# Nanobody replacements at a Pseudomonas antitoxin interface

Target, a Pseudomonas antitoxin Xre/MbcA/ParS-like toxin-binding domain-containing protein (possibly one domain of it): MLGTDTGQLSQVMVYKLTVKGFELKDVQDMLSISDLYSTNKIMSRIVGKSIRTIQRQGSSKQPAHLNSQQSAVAFQYAKVLEHATHVFGDQKLAEEWLGRPCKYLDGDVPLDVIDNPIGFQTVEDYLERIEYGVYQ

Starting nanobody (VHH): QVQLVESGGGLVRTGGSLRLSCAASGSIFSSYLIKWYRQAPGLQREWIATIKHKERSVYASSVEGRFTGSRENEETVYLYLNNLEPEDTAVYYCEVWNPNRDVAYWGQGTQVTVSS

The predicted pose of the binder on its target:
């Protein structure tokens, strides 16, 4: 995802990739692999009002890039989808869970909190707990 | 509606092996997260394994290396119990979890008794 294999990256490599900035095309490709992400305006959560500005920066010689903060949010979405797919063993099951209210989040939908770094970490923590059976 | 039946328990000597089965109505195991638990008399129910569809399964440290789970088909999941010890004596349960409803379904359990 995001023009690389995000599942095997160290935190230092992730930090460096987000500082460099993801290409807009790689983020668009990431969103397109998920029906859930494609239909829920996740691009606007990642780039906000900047989409037209980012598109104007691109050319055939120099692809458009997200800034560091937008790239961090894009990574959070990619990481959660990959991690949930790993935990549930199937992307459709992971998407069903991501798109529905969750008791662990006091009724919030996981998809709606991933753009917040604290929400992202909370979702990641719960996925780990689901995998190892610590919480039922 | 999900109906689960565990089977394959019994009496076995220390060092022995058993194969537990979890059978479900319909072809639901490809769509559900499946876990094994056990409960010894007087103790709380203990998680022992999470059986994944396409990923490596995970196990509690107390059984890792001795117990192995597998999905054999859409209707049956197995748990292979090897090198059994008296401390493994318990009722064994499978649980399926529906991610869309955040609710678990349990079978009635199968007794495993390990003698010295």
């Amino acid at each position: 995802m995001l023009g690389t294999d995000t599942g095997q990256l160290s935190q230092v490599m992730v930090y460096k990739l987000t500082v460099k900035g993801f290409e807009l095309k790689d983020v668009q490709d990431m969103l397109s692999i998920s029906d859930l992400y494609s239909t829920n305006k996740i691009m606007s959560r990642i780039v906000g009002k900047s989409i037209r500005t980012i598109q104007r920066q691109g050319s055939s010689k120099q692809p458009a890039h997200l800034n560091s903060q937008q790239s961090a949010v894009a990574f959070q979405y990619a990481k959660v989808l990959e991690h949930a797919t790993h935990v549930f063993g199937d992307q459709k099951l992971a998407e069903e869970w991501l798109g529905r209210p969750c008791k662990y989040l006091d009724g919030d939908v996981p998809l709606d909190v991933i753009d917040n770094p604290i929400g992202f970490q909370t979702v990641e923590d719960y996925l780990e707990r689901i995998e190892y059976g610590v919480y039922q | 509606q999900v109906q689960l039946v565990e089977s394959g328990g019994g009496l076995v000597r220390t060092g022995g092996s058993l194969r537990l089965s979890c059978a479900a109505s319909g072809s639901i195991f490809s769509s559900y997260l499946i876990k094994w638990y056990r409960q010894a008399p007087g103790l709380q129910r203990e998680w022992i394994a999470t059986i994944k569809h396409k990923e490596r399964s995970v196990y509690a440290s107390s059984v890792e290396g001795r117990f192995t789970g597998s999905r054999e088909n859409e209707e049956t999941v197995y748990l292979y119990l090897n090198n059994l010890e008296p401390e493994d004596t318990a009722v064994y349960y499978c649980e399926v979890w529906n991610p869309n409803r955040d609710v678990a379904y349990w079978g009635q359990g199968t007794q495993v008794t390990v003698s010295s």

Residues are numbered sequentially along each chain. The target site combines a helix and loop around His86 to Asp90, a stretch from Leu93 to Tyr104, and a segment from Tyr126 to Tyr135. Initially, the binder's Lys35 and Thr50 hydrogen-bond to the backbone of target Ile130 and Glu131, respectively. Its CDR2 also engages target His86, while CDR3 covers target Phe88.

All structures and effects on binding come from computational prediction, not measurement. Replacements are in the binder, and each variant is built on and compared with the reference, the best design so far.

## CDR3 and the Phe88 patch

The variant with p.Ser31Asp, p.Lys54Val and p.Trp97Asn is predicted to bind worse than the starting design. It has no reliable docked structure. Binder Ser31 and Lys54 only graze the target, whereas binder Trp97 rests on target Phe88 and Ile130. Putting a small polar amide against that hydrophobic surface is a plausible cost, though it is not tested alone.

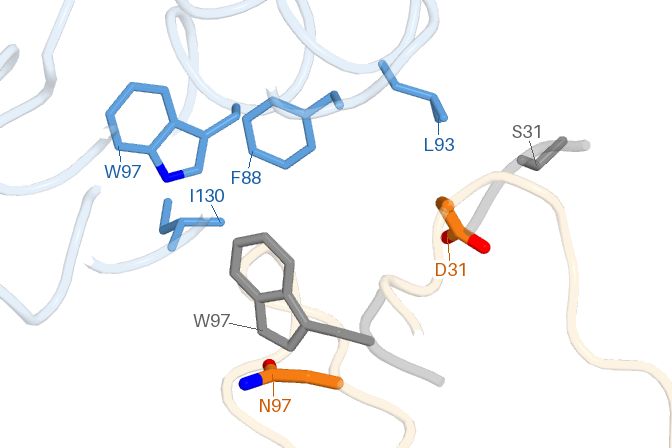
Binder p.Trp97Asn and p.Ser31Asp near target Phe88, Leu93, Trp97 and Ile130, with old side chains gray, new ones orange and target residues blue. These views use one predicted model apiece and draw its polar contacts as dashes; some don't hold up in repeat predictions, and the text doesn't count them.

Combining p.Ser30Thr, p.Tyr32Ala, p.Pro99Gly and p.Asn100Pro leaves predicted binding about level, and the reference stays. Binder Gly99 loses most of the proline's contact with target Phe88, and Pro100 lies against target Glu96 and Trp97 without the asparagine's hydrogen bond. Binder Leu33 now reaches Phe88 and Lys54 forms a salt bridge with target Asp90, so gains may offset losses.

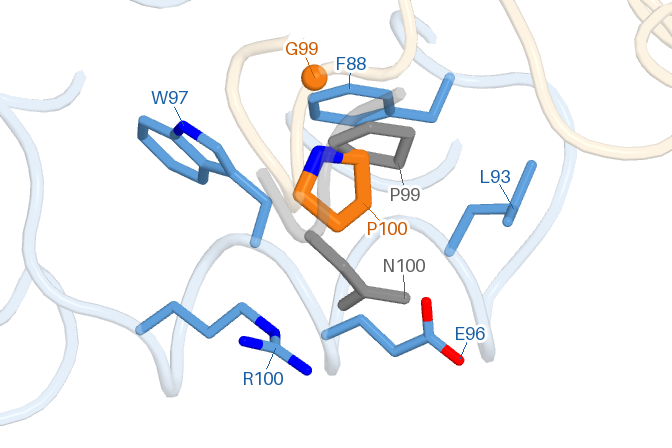
Binder p.Asn100Pro and p.Pro99Gly beside target Phe88, Leu93, Glu96, Trp97 and Arg100.

On its own, p.Asp102Phe is expected to hurt. This CDR3 aspartate only brushes target Lys103 and Tyr126, and the variant cannot be placed with confidence. Such slight contacts do not explain the result.

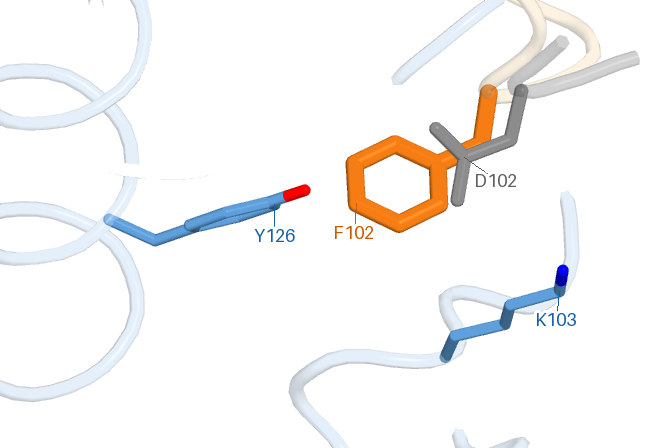
Binder p.Asp102Phe near target Lys103 and Tyr126, with the variant overlaid on the reference pose.

## CDR1 and CDR2 along His86 and Glu131

The CDR2 replacements p.Lys52His, p.Lys54Ser, p.Glu55Gly and p.Arg56Gly together score below the reference. No dependable pose emerges. Binder Lys52 normally forms a salt bridge with target Glu131, and both it and Glu55 hydrogen-bond to target His86. Histidine is shorter than lysine and mostly neutral, and glycine has no side chain, so losing this polar network is a likely cause.

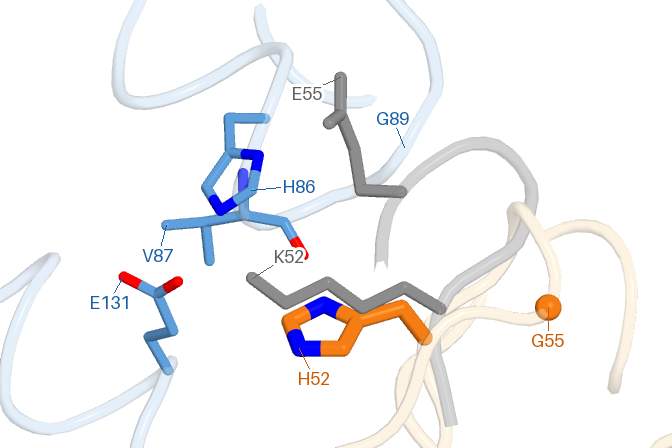
Binder p.Lys52His and p.Glu55Gly with target His86, Val87, Gly89 and Glu131.

In CDR1, p.Ser30Asp, p.Ser31Glu, p.Leu33Tyr and p.Lys35Arg are jointly predicted to weaken binding. The docking becomes uncertain. Of the original residues, only Lys35 makes a firm contact, its hydrogen bond to the backbone of target Ile130. Arginine's broader tip may fit poorly there, but the new acids near target Leu93 or the bulky tyrosine could also be responsible.

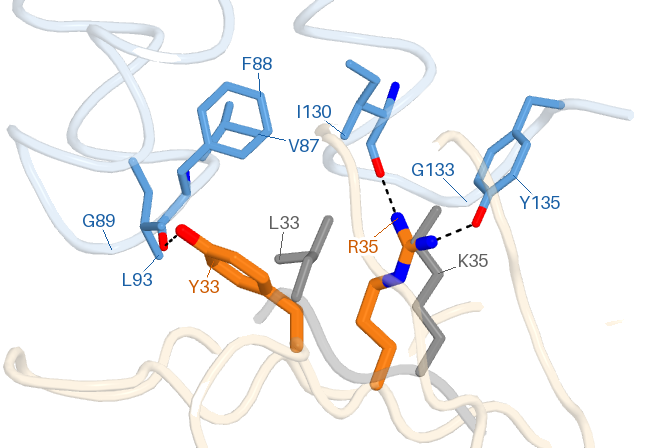
Binder p.Lys35Arg and p.Leu33Tyr among target residues including Val87, Phe88, Leu93 and Ile130.

A variant carrying p.Ser31Tyr, p.Leu33Met, p.His53Ser and p.Asn100Ser outperforms the reference in silico and replaces it. Binder Met33 settles against target Val87, Phe88 and Ile130, a patch that suits a flexible nonpolar chain and that leucine scarcely reached. Ser100 keeps the hydrogen bond to target Glu96, and Tyr31 only skims target Leu93. As Ser53 recedes from target Gly89, binder Lys52 gains contact there. Any of these changes may contribute.

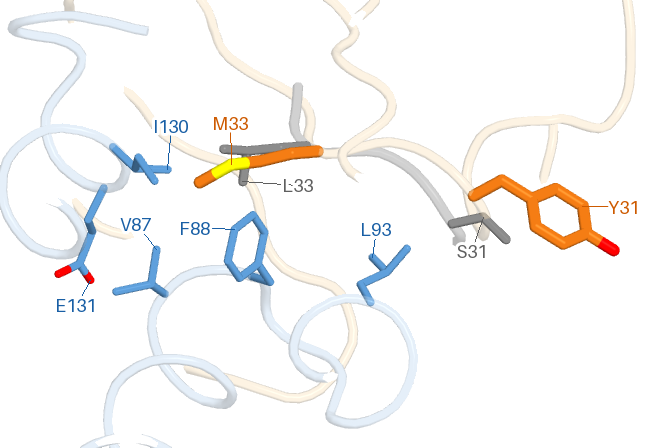
Binder p.Leu33Met and p.Ser31Tyr facing target Val87, Phe88, Leu93, Ile130 and Glu131.

With p.Ser30Tyr, p.Lys52Val, p.Ser53Leu and p.Pro99Arg, the nanobody is predicted to bind worse. It also docks differently. Val52 cannot reproduce the lysine's bonds to target His86 and Glu131, and touches target Pro101 instead. Arg99 leaves the aromatic surface of target Phe88 and Trp97 for target Asn40 and Asp112. Its new salt bridge with Asp112 apparently does not make up for the original interface.

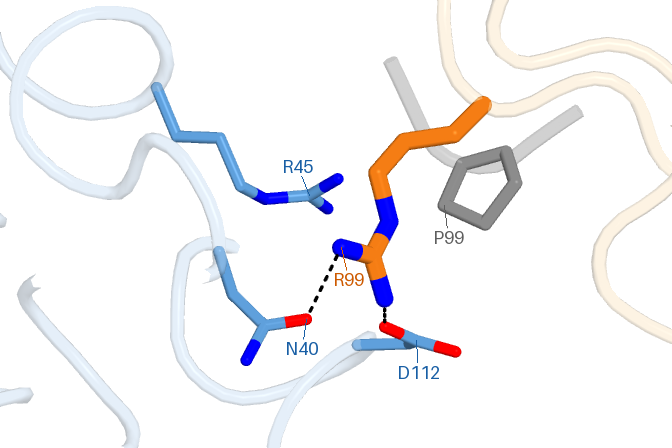
Binder p.Pro99Arg near target Asn40, Arg45 and Asp112, with the old binder overlaid on the new pose.

The single replacement p.Thr50Val scores far below the reference. No convincing complex is found. Valine has nearly the shape of threonine but carries a methyl in place of the hydroxyl. This suggests that the CDR2 hydrogen bond to the backbone of target Glu131 is an important anchor.

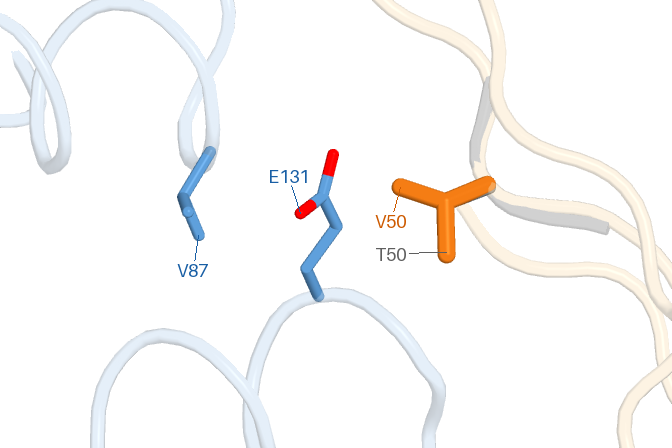
Binder p.Thr50Val beside target Val87 and Glu131, with the variant overlaid on the reference pose.

## The aromatic surface from Phe88 to Tyr126

Together, p.Tyr31Leu, p.Trp97Phe and p.Arg101Glu are predicted to strengthen binding greatly, and this variant becomes the reference. The pose shifts. Binder Leu31 nestles against target Phe88 and Trp97, while the smaller ring of Phe97 meets target Tyr126. Binder Pro99 gains backbone hydrogen bonds to target Trp97 and Tyr126, and Glu101 sits lightly by target Lys103, where an acid may be more welcome than arginine. Some contact with target Val87 and Gly89 is lost. The gain probably reflects this overall reseating.

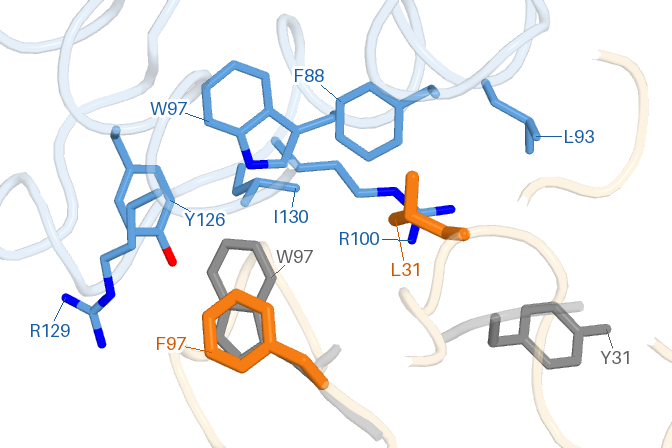
Binder p.Trp97Phe and p.Tyr31Leu near target Phe88, Trp97, Tyr126 and Ile130, with the old binder overlaid on the new pose.

Next, p.Asp102Tyr alone is expected to help, and it is carried forward. In the shifted pose, binder Asp102 hydrogen-bonds to target Tyr126 and pairs with target Arg129. Tyrosine gives up those bonds and lies against target Tyr104 and Tyr126, so ring packing seems worth more here. Phenylalanine was tried in a different background, so its poorer result could reflect either the pose or the missing hydroxyl.

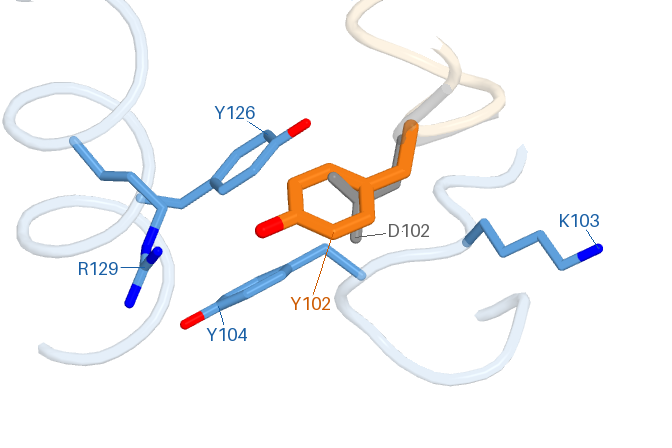
Binder p.Asp102Tyr with target Lys103, Tyr104, Tyr126 and Arg129.

The set p.Lys35Leu, p.Glu55Tyr, p.Val58Phe and p.Pro99Met underperforms badly in silico. Its placement is unresolved. Leucine cannot make the hydrogen bond from binder Lys35 to target Ile130, and tyrosine displaces the acid that bonds to target His86. Phe58 adds bulk by target Tyr132, while Met99 removes the rigid ring seated on target Phe88 and Trp97. These possible costs cannot be separated.

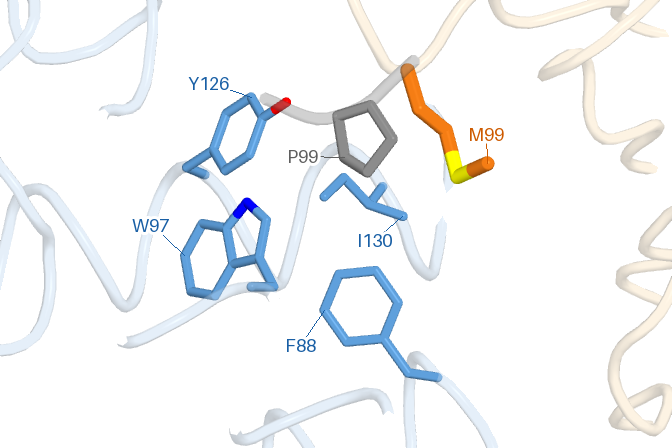
Binder p.Pro99Met near target Phe88, Trp97, Tyr126 and Ile130.

Predicted binding weakens with p.Glu55Arg, p.Phe97Leu and p.Ser100Tyr. Binder Leu97 still touches target Ile130, and Tyr100 keeps the backbone hydrogen bond to target Lys103 while adding contact with target Trp97 and Arg100. However, Arg55 loses the bond to target His86, and binder Leu31 and Met33 give up some hydrophobic contacts. The larger residue at 100 may partly displace existing packing.

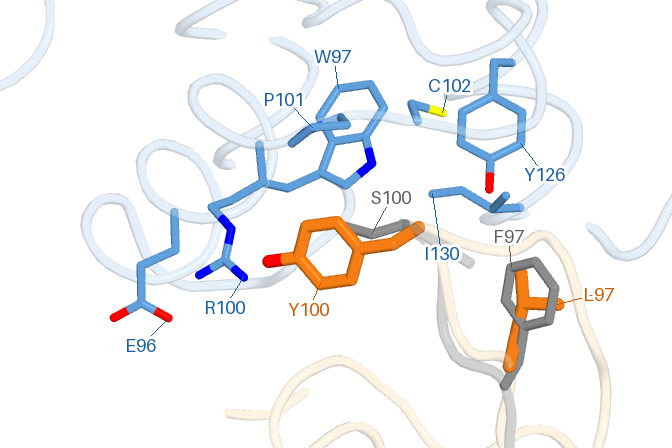
Binder p.Ser100Tyr and p.Phe97Leu among target residues including Glu96, Trp97, Arg100 and Ile130.

## The CDR2 rim and neighbouring loops

The variant with p.Met33Leu, p.Ser53Gln and p.Val58Ser scores about the same as the reference, which is retained. In this pose, binder Leu33 covers target Phe88 and Ile130 as methionine does, and neither residue at 53 holds a lasting contact. Ser58 trades packing on target Tyr132 for a hydrogen bond to target Glu131.

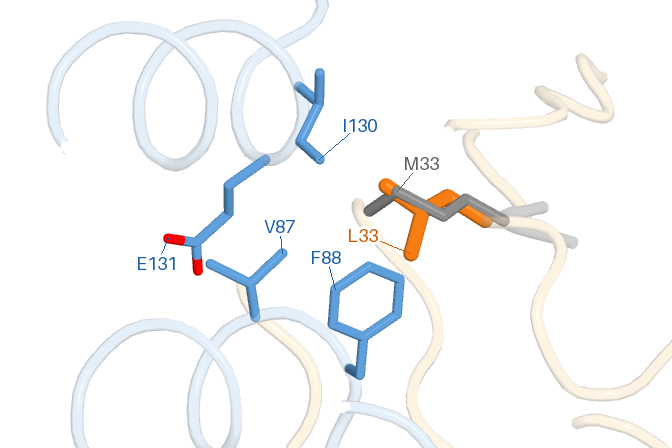
Binder p.Met33Leu facing target Val87, Phe88, Ile130 and Glu131.

Pairing p.Met33Leu and p.Ser53Gln with p.Lys54Asn also makes little predicted difference and is not kept. Binder Leu33 again fills the hydrophobic patch, now including target Val87. Asn54 exchanges the salt bridge to target Asp90 for a hydrogen bond to the backbone of target Gly89. Either aliphatic residue appears adequate at 33.

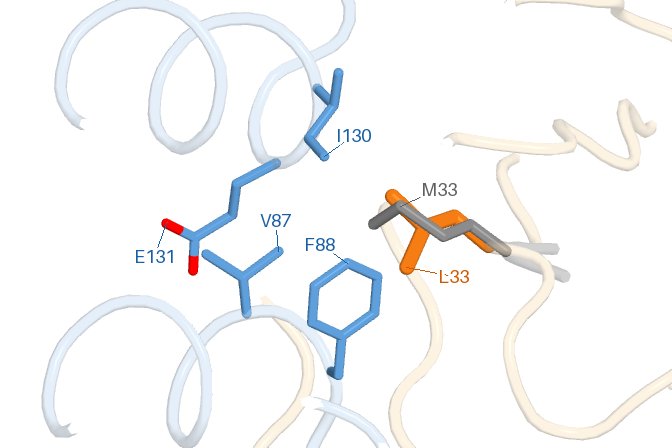
Binder p.Met33Leu in this variant, with target Val87, Phe88, Ile130 and Glu131.

Introducing p.Ser30Arg, p.Leu31Lys, p.Lys54Tyr and p.Pro99Glu is expected to hurt severely. The variant lacks a trustworthy pose. Binder Leu31 and Pro99 both rest on target Phe88 and Trp97, and burying charges against those rings would probably be costly. Binder Ser30's contact with target Leu93 and Lys54's salt bridge are also at stake.

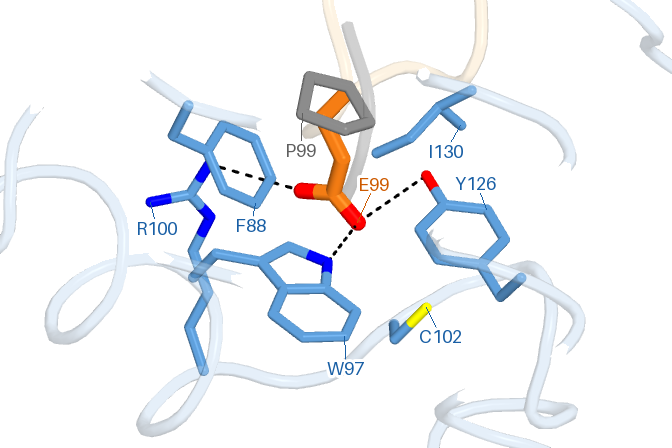
Binder p.Pro99Glu among target residues including Phe88, Trp97, Tyr126 and Ile130.

By itself, p.Val58Ser is predicted to bind worse. Serine again bonds to target Glu131 but abandons target Tyr132, suggesting that an exposed hydrogen bond repays little of the lost nonpolar contact. The same replacement was tolerated alongside p.Met33Leu and p.Ser53Gln, so the cost seems to depend on context, for reasons the contacts leave unclear.

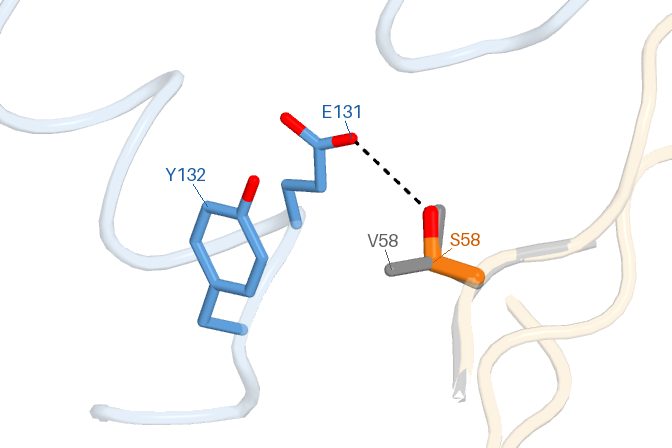
Binder p.Val58Ser beside target Glu131 and Tyr132.

Tested alone, p.Lys54Asn scores level with the reference, which stands. The asparagine again bonds to the backbone of target Gly89, with some rearrangement of CDR1 packing. The salt bridge to target Asp90 therefore looks dispensable, at least when another polar contact takes its place.

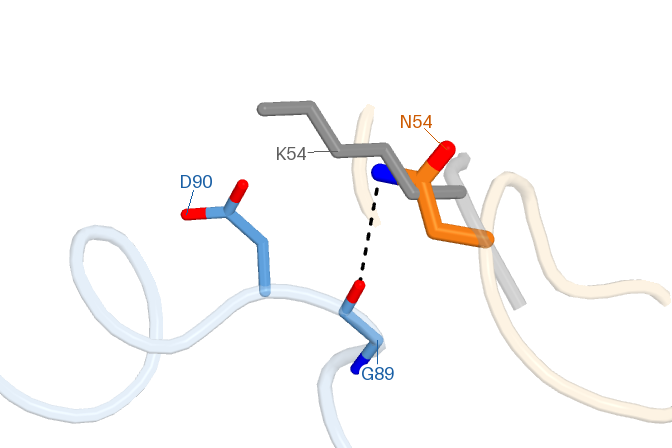
Binder p.Lys54Asn next to target Gly89 and Asp90.

The combination of p.Lys54Thr, p.Glu101Trp and p.Tyr102Met is predicted to weaken binding sharply. Binder Thr54 bonds to target Gly89 much as asparagine does. Trp101 removes a negative charge near target Lys103 without adding real contact, and Met102 hardly reaches target Tyr104 and Tyr126. Binder Leu31 also loses its aromatic partners. The CDR3 replacements are the likelier cause, though neither is isolated.

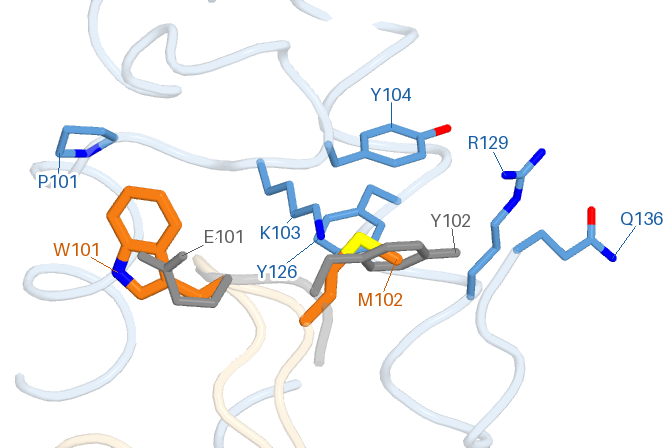
Binder p.Tyr102Met and p.Glu101Trp near target residues including Lys103, Tyr104, Tyr126 and Arg129.

## The interface as a whole

The best design overall is the reference established by p.Asp102Tyr, and it is predicted to bind far better than the start, with a confidently modelled interface. Relative to the start, it carries p.Ser31Leu, p.Leu33Met, p.His53Ser, p.Trp97Phe, p.Asn100Ser, p.Arg101Glu and p.Asp102Tyr.

Final nanobody: QVQLVESGGGLVRTGGSLRLSCAASGSIFSLYMIKWYRQAPGLQREWIATIKSKERSVYASSVEGRFTGSRENEETVYLYLNNLEPEDTAVYYCEVFNPSEYVAYWGQGTQVTVSS

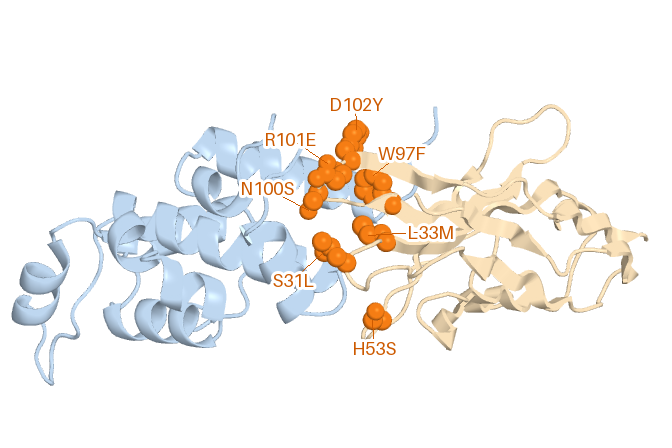
The final complex, with the target pale blue, the binder pale orange and side chains that differ from the start as orange spheres.

The predictions favor nonpolar cover for target Phe88, Trp97 and Ile130, supplied by binder Leu31, methionine or leucine at 33, Phe97 and Pro99. In this pose they also favor tyrosine at binder position 102, against target Tyr104 and Tyr126, and valine at 58, against target Tyr132.

Around that core, they favor keeping the binder's polar anchors. The clearest is the Thr50 hydroxyl at the backbone of target Glu131. Evidence from combined replacements also supports Lys35 for target Ile130, Lys52 for target His86 and Glu131, and Glu55 for His86. Binder Ser100 and Glu101 suit the edge by target Lys103, while positions 53 and 54 accept some polar alternatives.

The changes to avoid, on these predictions, are removing the hydroxyl at binder position 50, putting charges at 31 or 99, and stripping several polar anchors at once.